Designing a minibinder against a RelE/ParE family toxin

The target is a RelE/ParE family toxin from a type II toxin-antitoxin system of Saprospirales.

Target sequence: MALRLEWTERAIIHLEELLNYWEDRNASKTYSLKLYSWIQTALKLLSYYPKSGRKTDNKRLFKKTVKDYFIYYTFDTNTLTIIAIIDIRRDPEYLKKFENIKIRH

The site lies mainly on two helical stretches, where hydrophobic and aromatic side chains are interspersed with charged and polar ones. The starting design, an 82-residue minibinder, faces it with its first and third helices.

Starting sequence: DDEEEIKRKIREAQERFADALEEGGPEEQKQALRSLIEALKEAIDAAEDDDDADSEPTKRFLRILRRILRVAKKLLRLFRSQ

Modelled complex:
């Protein structure tokens, strides 16, 4: 049985930002839609196999790579929660700092 | 409870859109997305009319709903520009 997907406000902001970014940089809107679809496909797979992502130094926080992005998430028995979507080319110190952020229940 | 019913309707609309992305054609994808947008608008209207609308939990719920709605509208624009 697939876990129920839930999005944090931060993750929704990140999704909106990446869609805006590619819409602005790409004369065709096709890549934004493809990226959205690839993200949704990855999340569907994670909803069945939540441990398939990579563990971070934060034991509760996992990450999965989709194209140029890390999708950060947590999960429990019933729910997979998308925490953030961050460009993997960000400064390593920024990514490390984010991975240490306290996850609230 | 009205909040849980609202959340359920939004989840169902989101699932239908995800199914359309995977198995449906462009018109099915757009229709599922329109349905999601309508569910979000109804949820926002209901939450704004709630007696608890000024409470912090309800204000946070409204912020989340409005952001999801903005993303859904952007996706619909992207489909229409294809």
């Amino acid at each position: 049985m697939a876990l129920r997907l839930e999005w944090t406000e931060r993750a929704i902001i990140h999704l909106e930002e990446l869609l805006n970014y590619w819409e602005d940089r790409n004369a065709s809107k096709t890549y934004s839609l493809k990226l959205y679809s690839w993200i949704q496909t990855a999340l569907k797979l994670l909803s069945y196999y939540p441990k398939s992502g990579r563990k971070t130094d934060n034991k509760r926080l996992f990450k999965k790579t989709v194209k140029d992005y890390f999708i950060y998430y947590t999960f429990d028995t019933n729910t997979l929660t998308i925490i953030a979507i961050i460009d993997i080319r960000r400064d390593p110190e920024y990514l490390k700092k984010f991975e240490n952020i306290k996850i609230r229940h | 409870d009205d909040e849980e019913e609202i959340k359920r309707k939004i989840r169902e609309a989101q699932e239908r859109f995800a199914d359309a992305l995977e198995e449906g054609g462009p018109e099915e994808q757009k229709q599922a997305l329109r349905s999601l947008i309508e569910a979000l608008k109804e949820a926002i209207d209901a939450a704004e009319d709630d007696d608890d609308a000024d409470s912090e939990p309800t204000k946070r719920f409204l912020r989340i709903l409005r952001r999801i709605l903005r993303v859904a509208k952007k996706l619909l624009r992207l489909f229409r520009s294809q």

All structures here are computed, and every verdict on binding is a prediction drawn from a modeled interface, with no measurement behind it. Substitutions are always in the binder. Each mutant is built on and compared with the working design, the best sequence up to that point.

1. Arg60→Thr/Ile64→Val/Leu75→Trp is predicted to diminish binding sharply. All three positions are on the third helix. In the working design, Arg60 grazes target Glu9, Ile64 rests against it, and Leu75 lies against target Leu19 and Tyr36. The mutant has no reliable pose. Tryptophan may be too large for the leucine's space, but the two shortened side chains could also contribute. The starting design is kept.

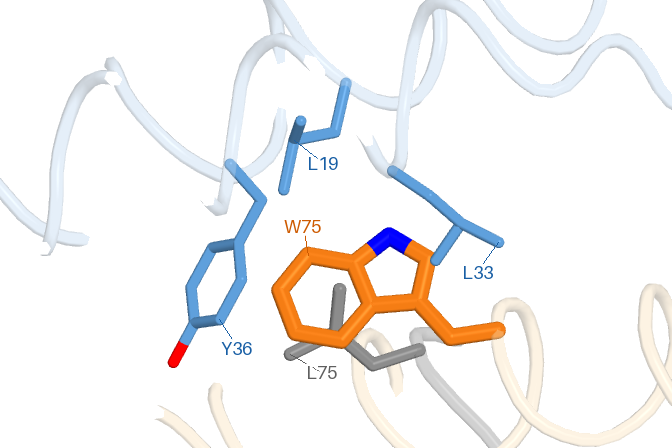
Leu75→Trp near target Leu19, Leu33 and Tyr36, with the old side chain gray, the new one orange and target residues blue. In every panel, a dashed line is a polar contact in that particular model; only those that persist from model to model count as bonds in the text.

2. With Leu21→Ser/Val71→Tyr, predicted binding falls steeply. Leu21, on the first helix, normally covers target Tyr36 and Gln40, while Val71, on the third, meets target Glu16. The mutant cannot be placed with confidence. Serine gives up nonpolar surface and tyrosine brings a large ring into the interface, and either could be responsible. Neither is retained.

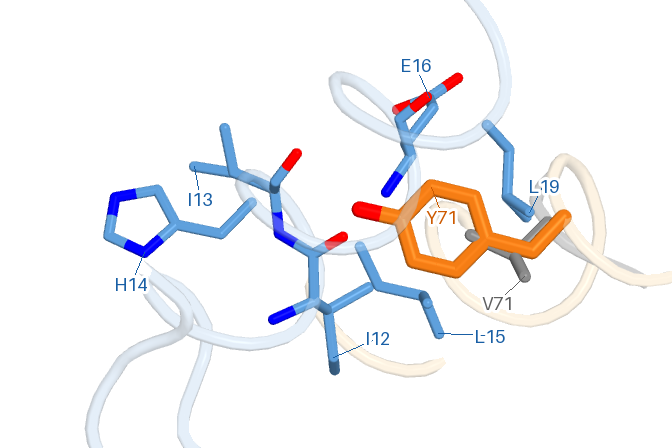
Val71→Tyr, overlaid on the earlier pose, near target Ile12, Leu15, Glu16 and Leu19.

3. Leu21→Met/Arg70→Lys is predicted to diminish binding. Methionine contacts target Leu33, Lys34 and Ser37 in place of Tyr36 and Gln40. On the third helix, Lys70 preserves the arginine's salt bridge to target Glu16, and binder Arg67 gains contacts with target Ile12 and Glu16. These contacts offer no clear explanation for the decline, and the pair is dropped.

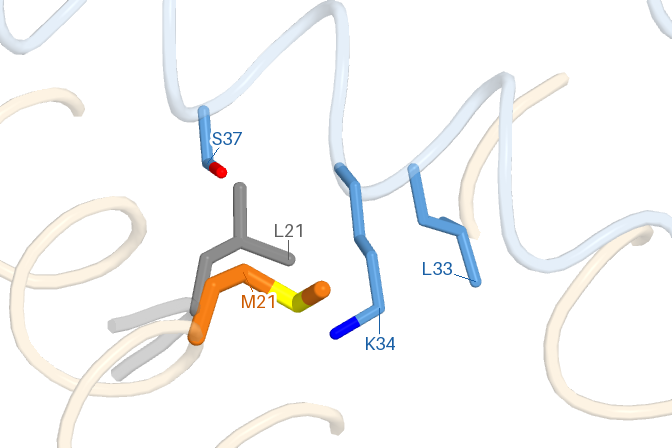
Leu21→Met beside target Leu33, Lys34 and Ser37, with the old binder overlaid on the new pose.

4. Ser81→Glu leaves predicted binding essentially unchanged. The serine, at the end of the third helix, only brushes target Lys29. Glutamate forms a salt bridge with that lysine but also approaches the like charge of target Glu23, so attraction and repulsion may cancel. Binder Arg67 again pairs with target Glu16, without net benefit. Serine stays.

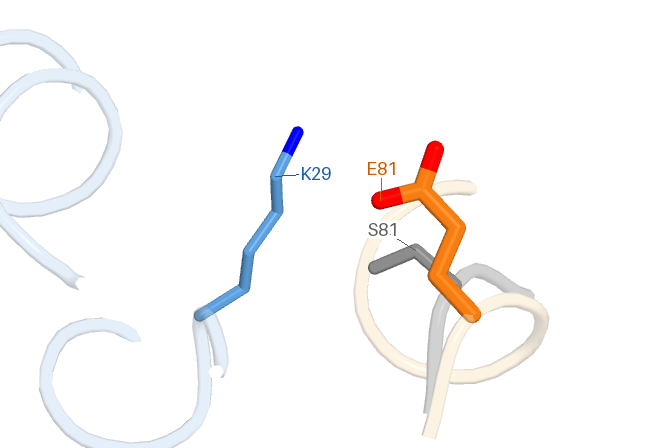
Ser81→Glu beside target Lys29.

5. Asp2→Ser/Val71→Ile is predicted to boost binding. Position 2, on the first helix, has no lasting contact with the target in either form. Isoleucine keeps the valine's contact with target Glu16 and extends to Leu15, while binder Arg67 gains Ile12 and a salt bridge to Glu16 on the target. Better filling of a hydrophobic space by one extra carbon is a plausible cause, although the substitutions are not tested apart. Both enter the working design.

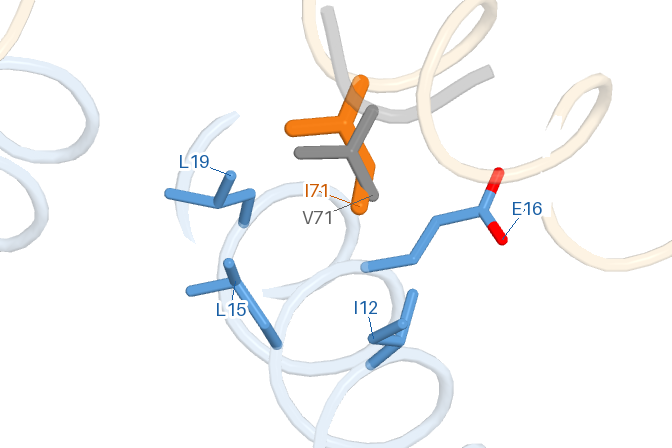
Val71→Ile among target Ile12, Leu15, Glu16 and Leu19.

6. For Glu23→Arg/Arg70→Gln, the prediction is diminished binding. Binder position 23, on the first helix, makes no stable contact before or after. Neutral Gln70 forfeits the salt bridge to target Glu16 and hardly reaches it. That loss is the likelier cause, though the charge reversal at 23 could act at a distance. A new contact between binder Leu75 and target Leu33 does not compensate, and the mutant is set aside.

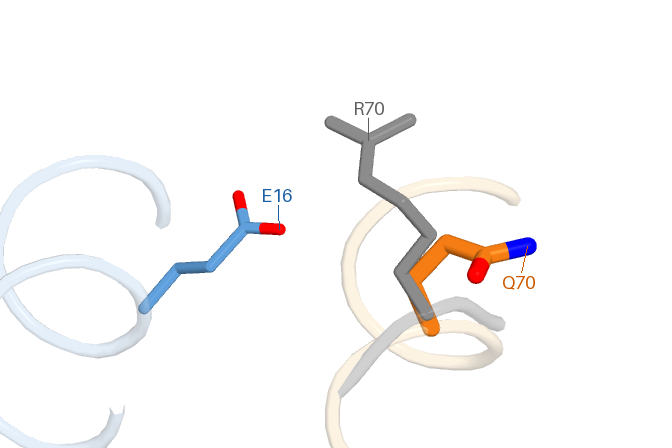
Arg70→Gln beside target Glu16.

7. Arg67→Tyr/Leu78→Pro is predicted to diminish binding severely. In the working design, Arg67 lies across target Ile12 and Ile13 and pairs with Glu16, while Leu78 meets target Glu23, Lys29 and Leu33. No dependable pose emerges for the mutant. Proline lacks the backbone NH needed for helical hydrogen bonding and may distort the third helix, but its effect cannot be separated from the tyrosine's. Both are discarded.

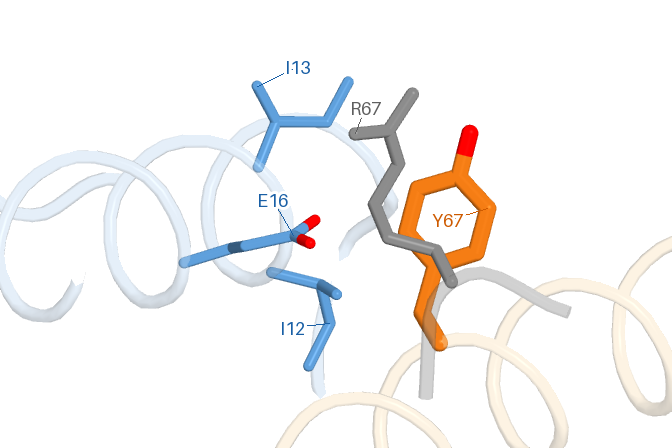
Arg67→Tyr near target Ile12, Ile13 and Glu16.

8. A large drop in predicted binding follows Glu22→Asp/Lys74→Glu. Glu22, on the first helix, ordinarily forms a salt bridge with target Lys44. Lys74, on the third, lies against target Leu19 and Asn20, hydrogen-bonds to Asn20 and pairs with target Glu23. The mutant's placement is uncertain. Aspartate shortens the reach of one charge, and Glu74 would put an acid opposite another acid, probably the greater disturbance. The working design stands.

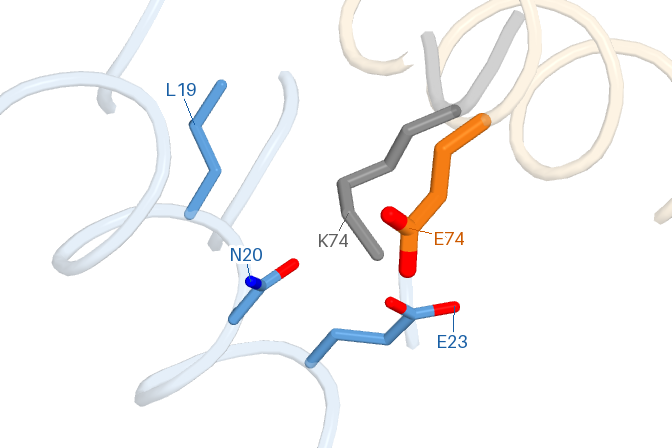
Lys74→Glu, overlaid on the earlier pose, near target Leu19, Asn20 and Glu23.

9. Ile71→Trp/Gln82→Arg is predicted to diminish binding greatly. Ile71 fits against target Leu15 and Glu16, and the terminal Gln82 against target Thr30 and Leu33, but the mutant finds no convincing pose. As with tyrosine in mutant 2, an aromatic ring may overfill position 71, although in both cases a second substitution clouds the inference. The pair is not kept.

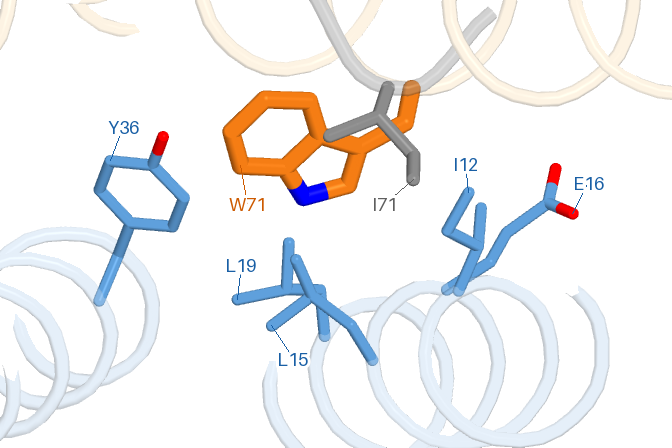
Ile71→Trp, overlaid on the earlier pose, among target Ile12, Leu15, Glu16, Leu19 and Tyr36.

10. Predicted binding is much diminished by Arg11→Tyr/Arg67→Tyr. On the first helix, Tyr11 removes a close approach of like charges with target Arg4 and touches both Arg4 and Leu5. Tyr67 contacts target Ile12, Ile13 and Glu16, without the arginine's salt bridge. However, the binder shifts, and its Lys74 no longer lies against target Asn20. The rings may be accommodated only at the expense of the fit elsewhere. Both arginines stay.

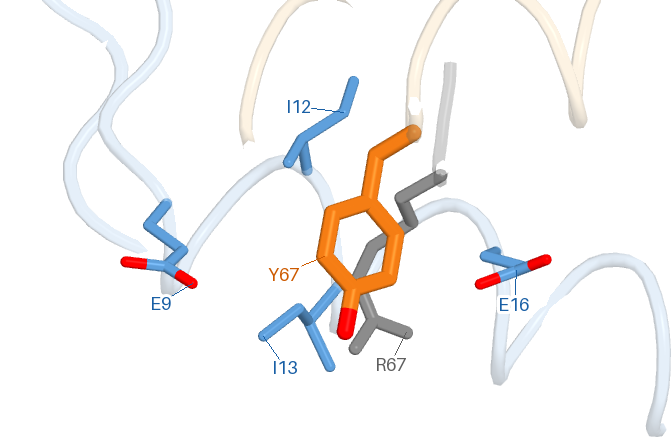
Arg67→Tyr near target Glu9, Ile12, Ile13 and Glu16.

11. Glu23→Asp makes no appreciable difference to predicted binding. Neither acid at this binder position holds a contact with the target, and the charge is conserved, so the interface has little reason to respond. Glutamate is retained.

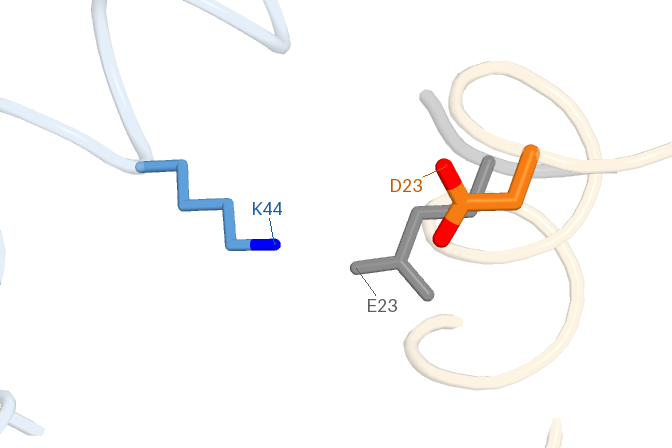
Glu23→Asp in the binder, with target Lys44.

12. With Leu78→Thr, predicted binding stays about level. The smaller threonine gives up the leucine's contacts with target Glu23 and Leu33 and only skims Lys29. Binder Leu75 picks up target Leu33, which may offset the loss. Position 78 evidently tolerates a small polar residue, but with no gain, leucine remains.

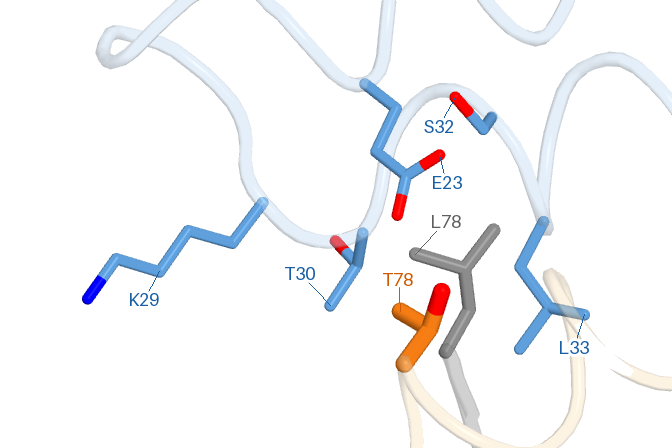
Leu78→Thr near target Glu23, Lys29, Thr30, Ser32 and Leu33.

13. Arg67→Lys/Ser81→Asn/Gln82→Phe is predicted to diminish binding markedly. Lysine still lies on target Ile12 and Ile13, but its salt bridge goes to Glu9 instead of Glu16. At the binder's C-terminus, Asn81 loses the faint contact with target Lys29, and Phe82 keeps target Thr30 but not Leu33. These modest changes do not readily account for so large a decline. None is carried forward.

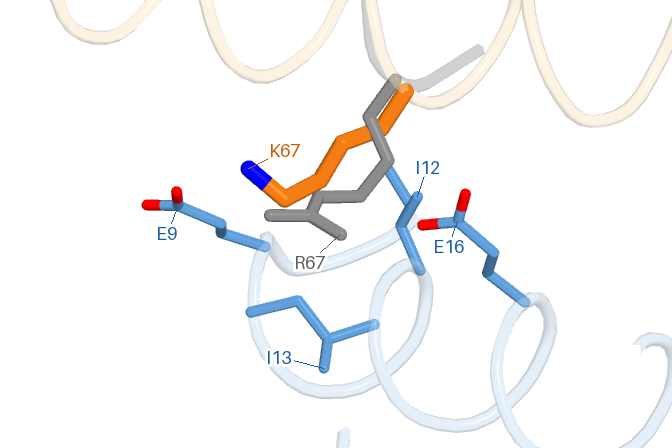
Arg67→Lys near target Glu9, Ile12, Ile13 and Glu16.

14. The mutant Arg70→Glu/Lys74→Arg/Leu75→Asn shows diminished predicted binding. The binder adopts a different pose, in which Glu70 has no partner and the salt bridge to target Glu16 is gone. Arg74 pairs with target Glu23 but loses Asn20. Asn75 leaves target Tyr36, touching Leu33 and hydrogen-bonding to the backbone of Lys29. The new polar contact apparently cannot repay a reversed charge and lost hydrophobic packing, though the individual costs are unknown. The working design is unchanged.

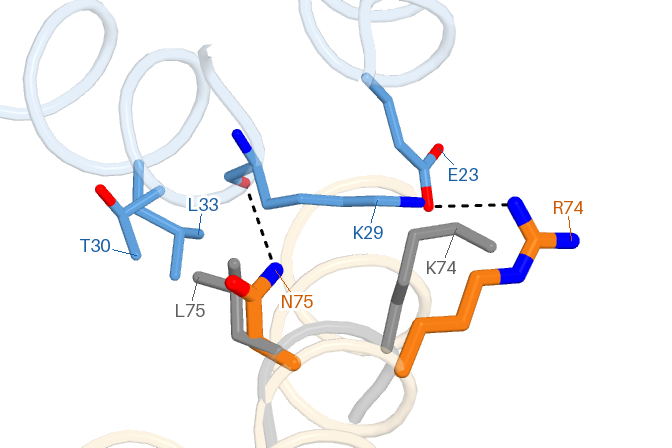
Leu75→Asn and Lys74→Arg near target Glu23, Lys29, Thr30 and Leu33, with the old binder overlaid on the new pose.

15. Arg67→Val is predicted to boost binding. Valine surrenders the salt bridge to target Glu16 but sits against Ile12, Ile13 and Glu16. Binder Ile71 now also reaches target Ile12, and binder Leu75 reaches target Leu33. A compact nonpolar group seems to suit the paired isoleucines better than a long charged chain, perhaps letting the helix settle more snugly. This agrees with the poor showing of the mutants bearing tyrosine or lysine here. Val67 joins the working design.

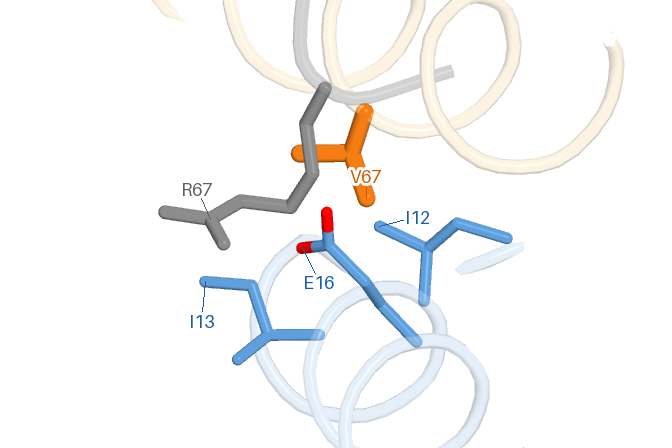
Arg67→Val against target Ile12, Ile13 and Glu16.

16. Lys74→Ala is predicted to diminish binding drastically. Alanine can form neither the hydrogen bond to target Asn20 nor the salt bridge to target Glu23, and the binder moves to another pose, with Ala74 against target Lys29. As a lone substitution, this shows that the lysine matters in the model, probably by holding the helix in register. Lys74 is kept.

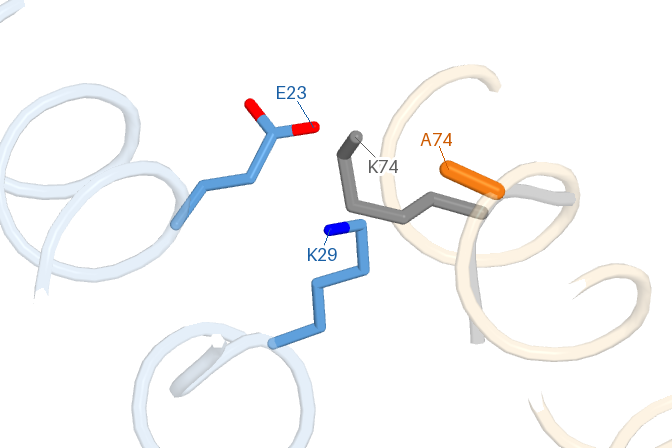
Lys74→Ala near target Glu23 and Lys29, with the old binder overlaid on the new pose.

17. For Ala18→Gly/Phe79→Glu, predicted binding declines steeply. Ala18, on the first helix, has only a slight contact with target Gln40, while Phe79, on the third, rests on target Leu33. The pose changes, and neither replacement engages the target. Glycine tends to destabilize helices and a carboxylate is a poor partner for leucine, so both may contribute. Neither is adopted.

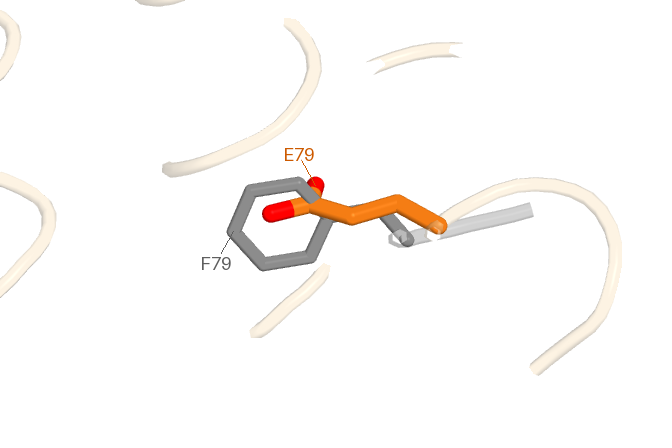
Phe79→Glu, with the old binder overlaid on the new pose and no target residue near enough to draw.

18. Gln14→Asn/Ala18→Val/Arg80→Lys is predicted to boost binding. On the first helix, Asn14 hydrogen-bonds to target Tyr36 and Gln40, where glutamine had no lasting contact, and Val18 presses on the Gln40 that alanine only grazed. Position 80, on the third helix, stays out of contact. Binder Leu21 gains target Leu33, and binder Ile64 gains target Trp7. Binder Arg11 leaves the like-charged target Arg4, while binder Asp19 loses a salt bridge to target Lys44. A better match around Gln40 is a reasonable explanation, but no substitution can be credited alone. All three are carried forward.

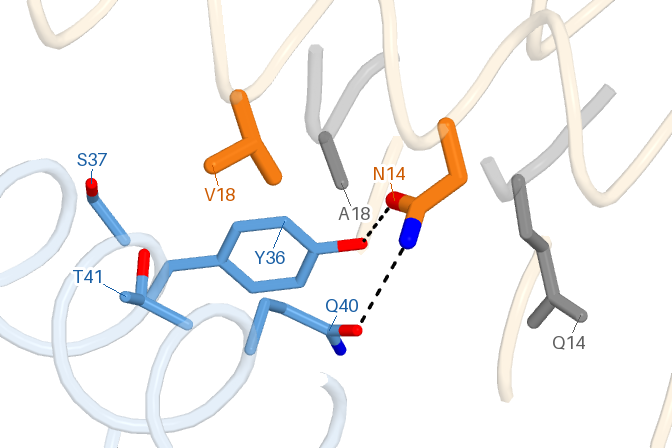
Ala18→Val and Gln14→Asn near target Tyr36, Ser37, Gln40 and Thr41.

Mutant 18 is the best design overall, carrying Asp2→Ser/Gln14→Asn/Ala18→Val/Arg67→Val/Val71→Ile/Arg80→Lys. It is predicted to bind far better than the starting design, and its interface is modeled with confidence.

Final sequence: DSEEEIKRKIREANERFVDALEEGGPEEQKQALRSLIEALKEAIDAAEDDDDADSEPTKRFLRILRVILRIAKKLLRLFKSQ

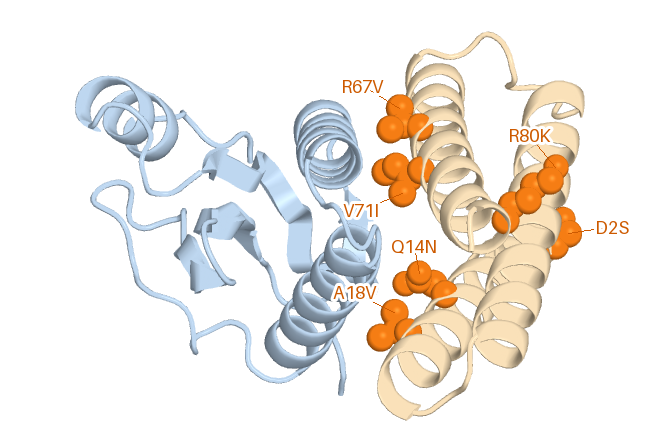
The final complex, with the target pale blue, the binder pale orange and side chains that differ from the start as orange spheres.

Against this target, the predictions favor a third helix with a row of aliphatic side chains. Binder Ile64, Val67, Ile68 and Ile71 gather around target Ile12, with a compact residue preferred at 67 and isoleucine at 71 extending to target Leu15 and Tyr36. Binder Phe17, Leu21, Leu75, Leu78 and Phe79 cover the patch formed by target Leu33 and Tyr36, although position 78 also accepts threonine.

Around this core, the predictions favor specific polar partners. Lys74, facing target Asn20, has the clearest support, while Arg63 and Arg70 complement target Glu9 and Glu16. On the first helix, Asn14 and Val18 together suit the surface around target Gln40, and Glu22 hydrogen-bonds to target Thr41.

The modeled outcomes argue against shortening Lys74. Less directly, since these substitutions come with others, they discourage aromatic rings at 67 and 71, acids at 70 and 74, tryptophan at 75, polar replacements at 21, 75 and 79, and proline or glycine within the contacting helices.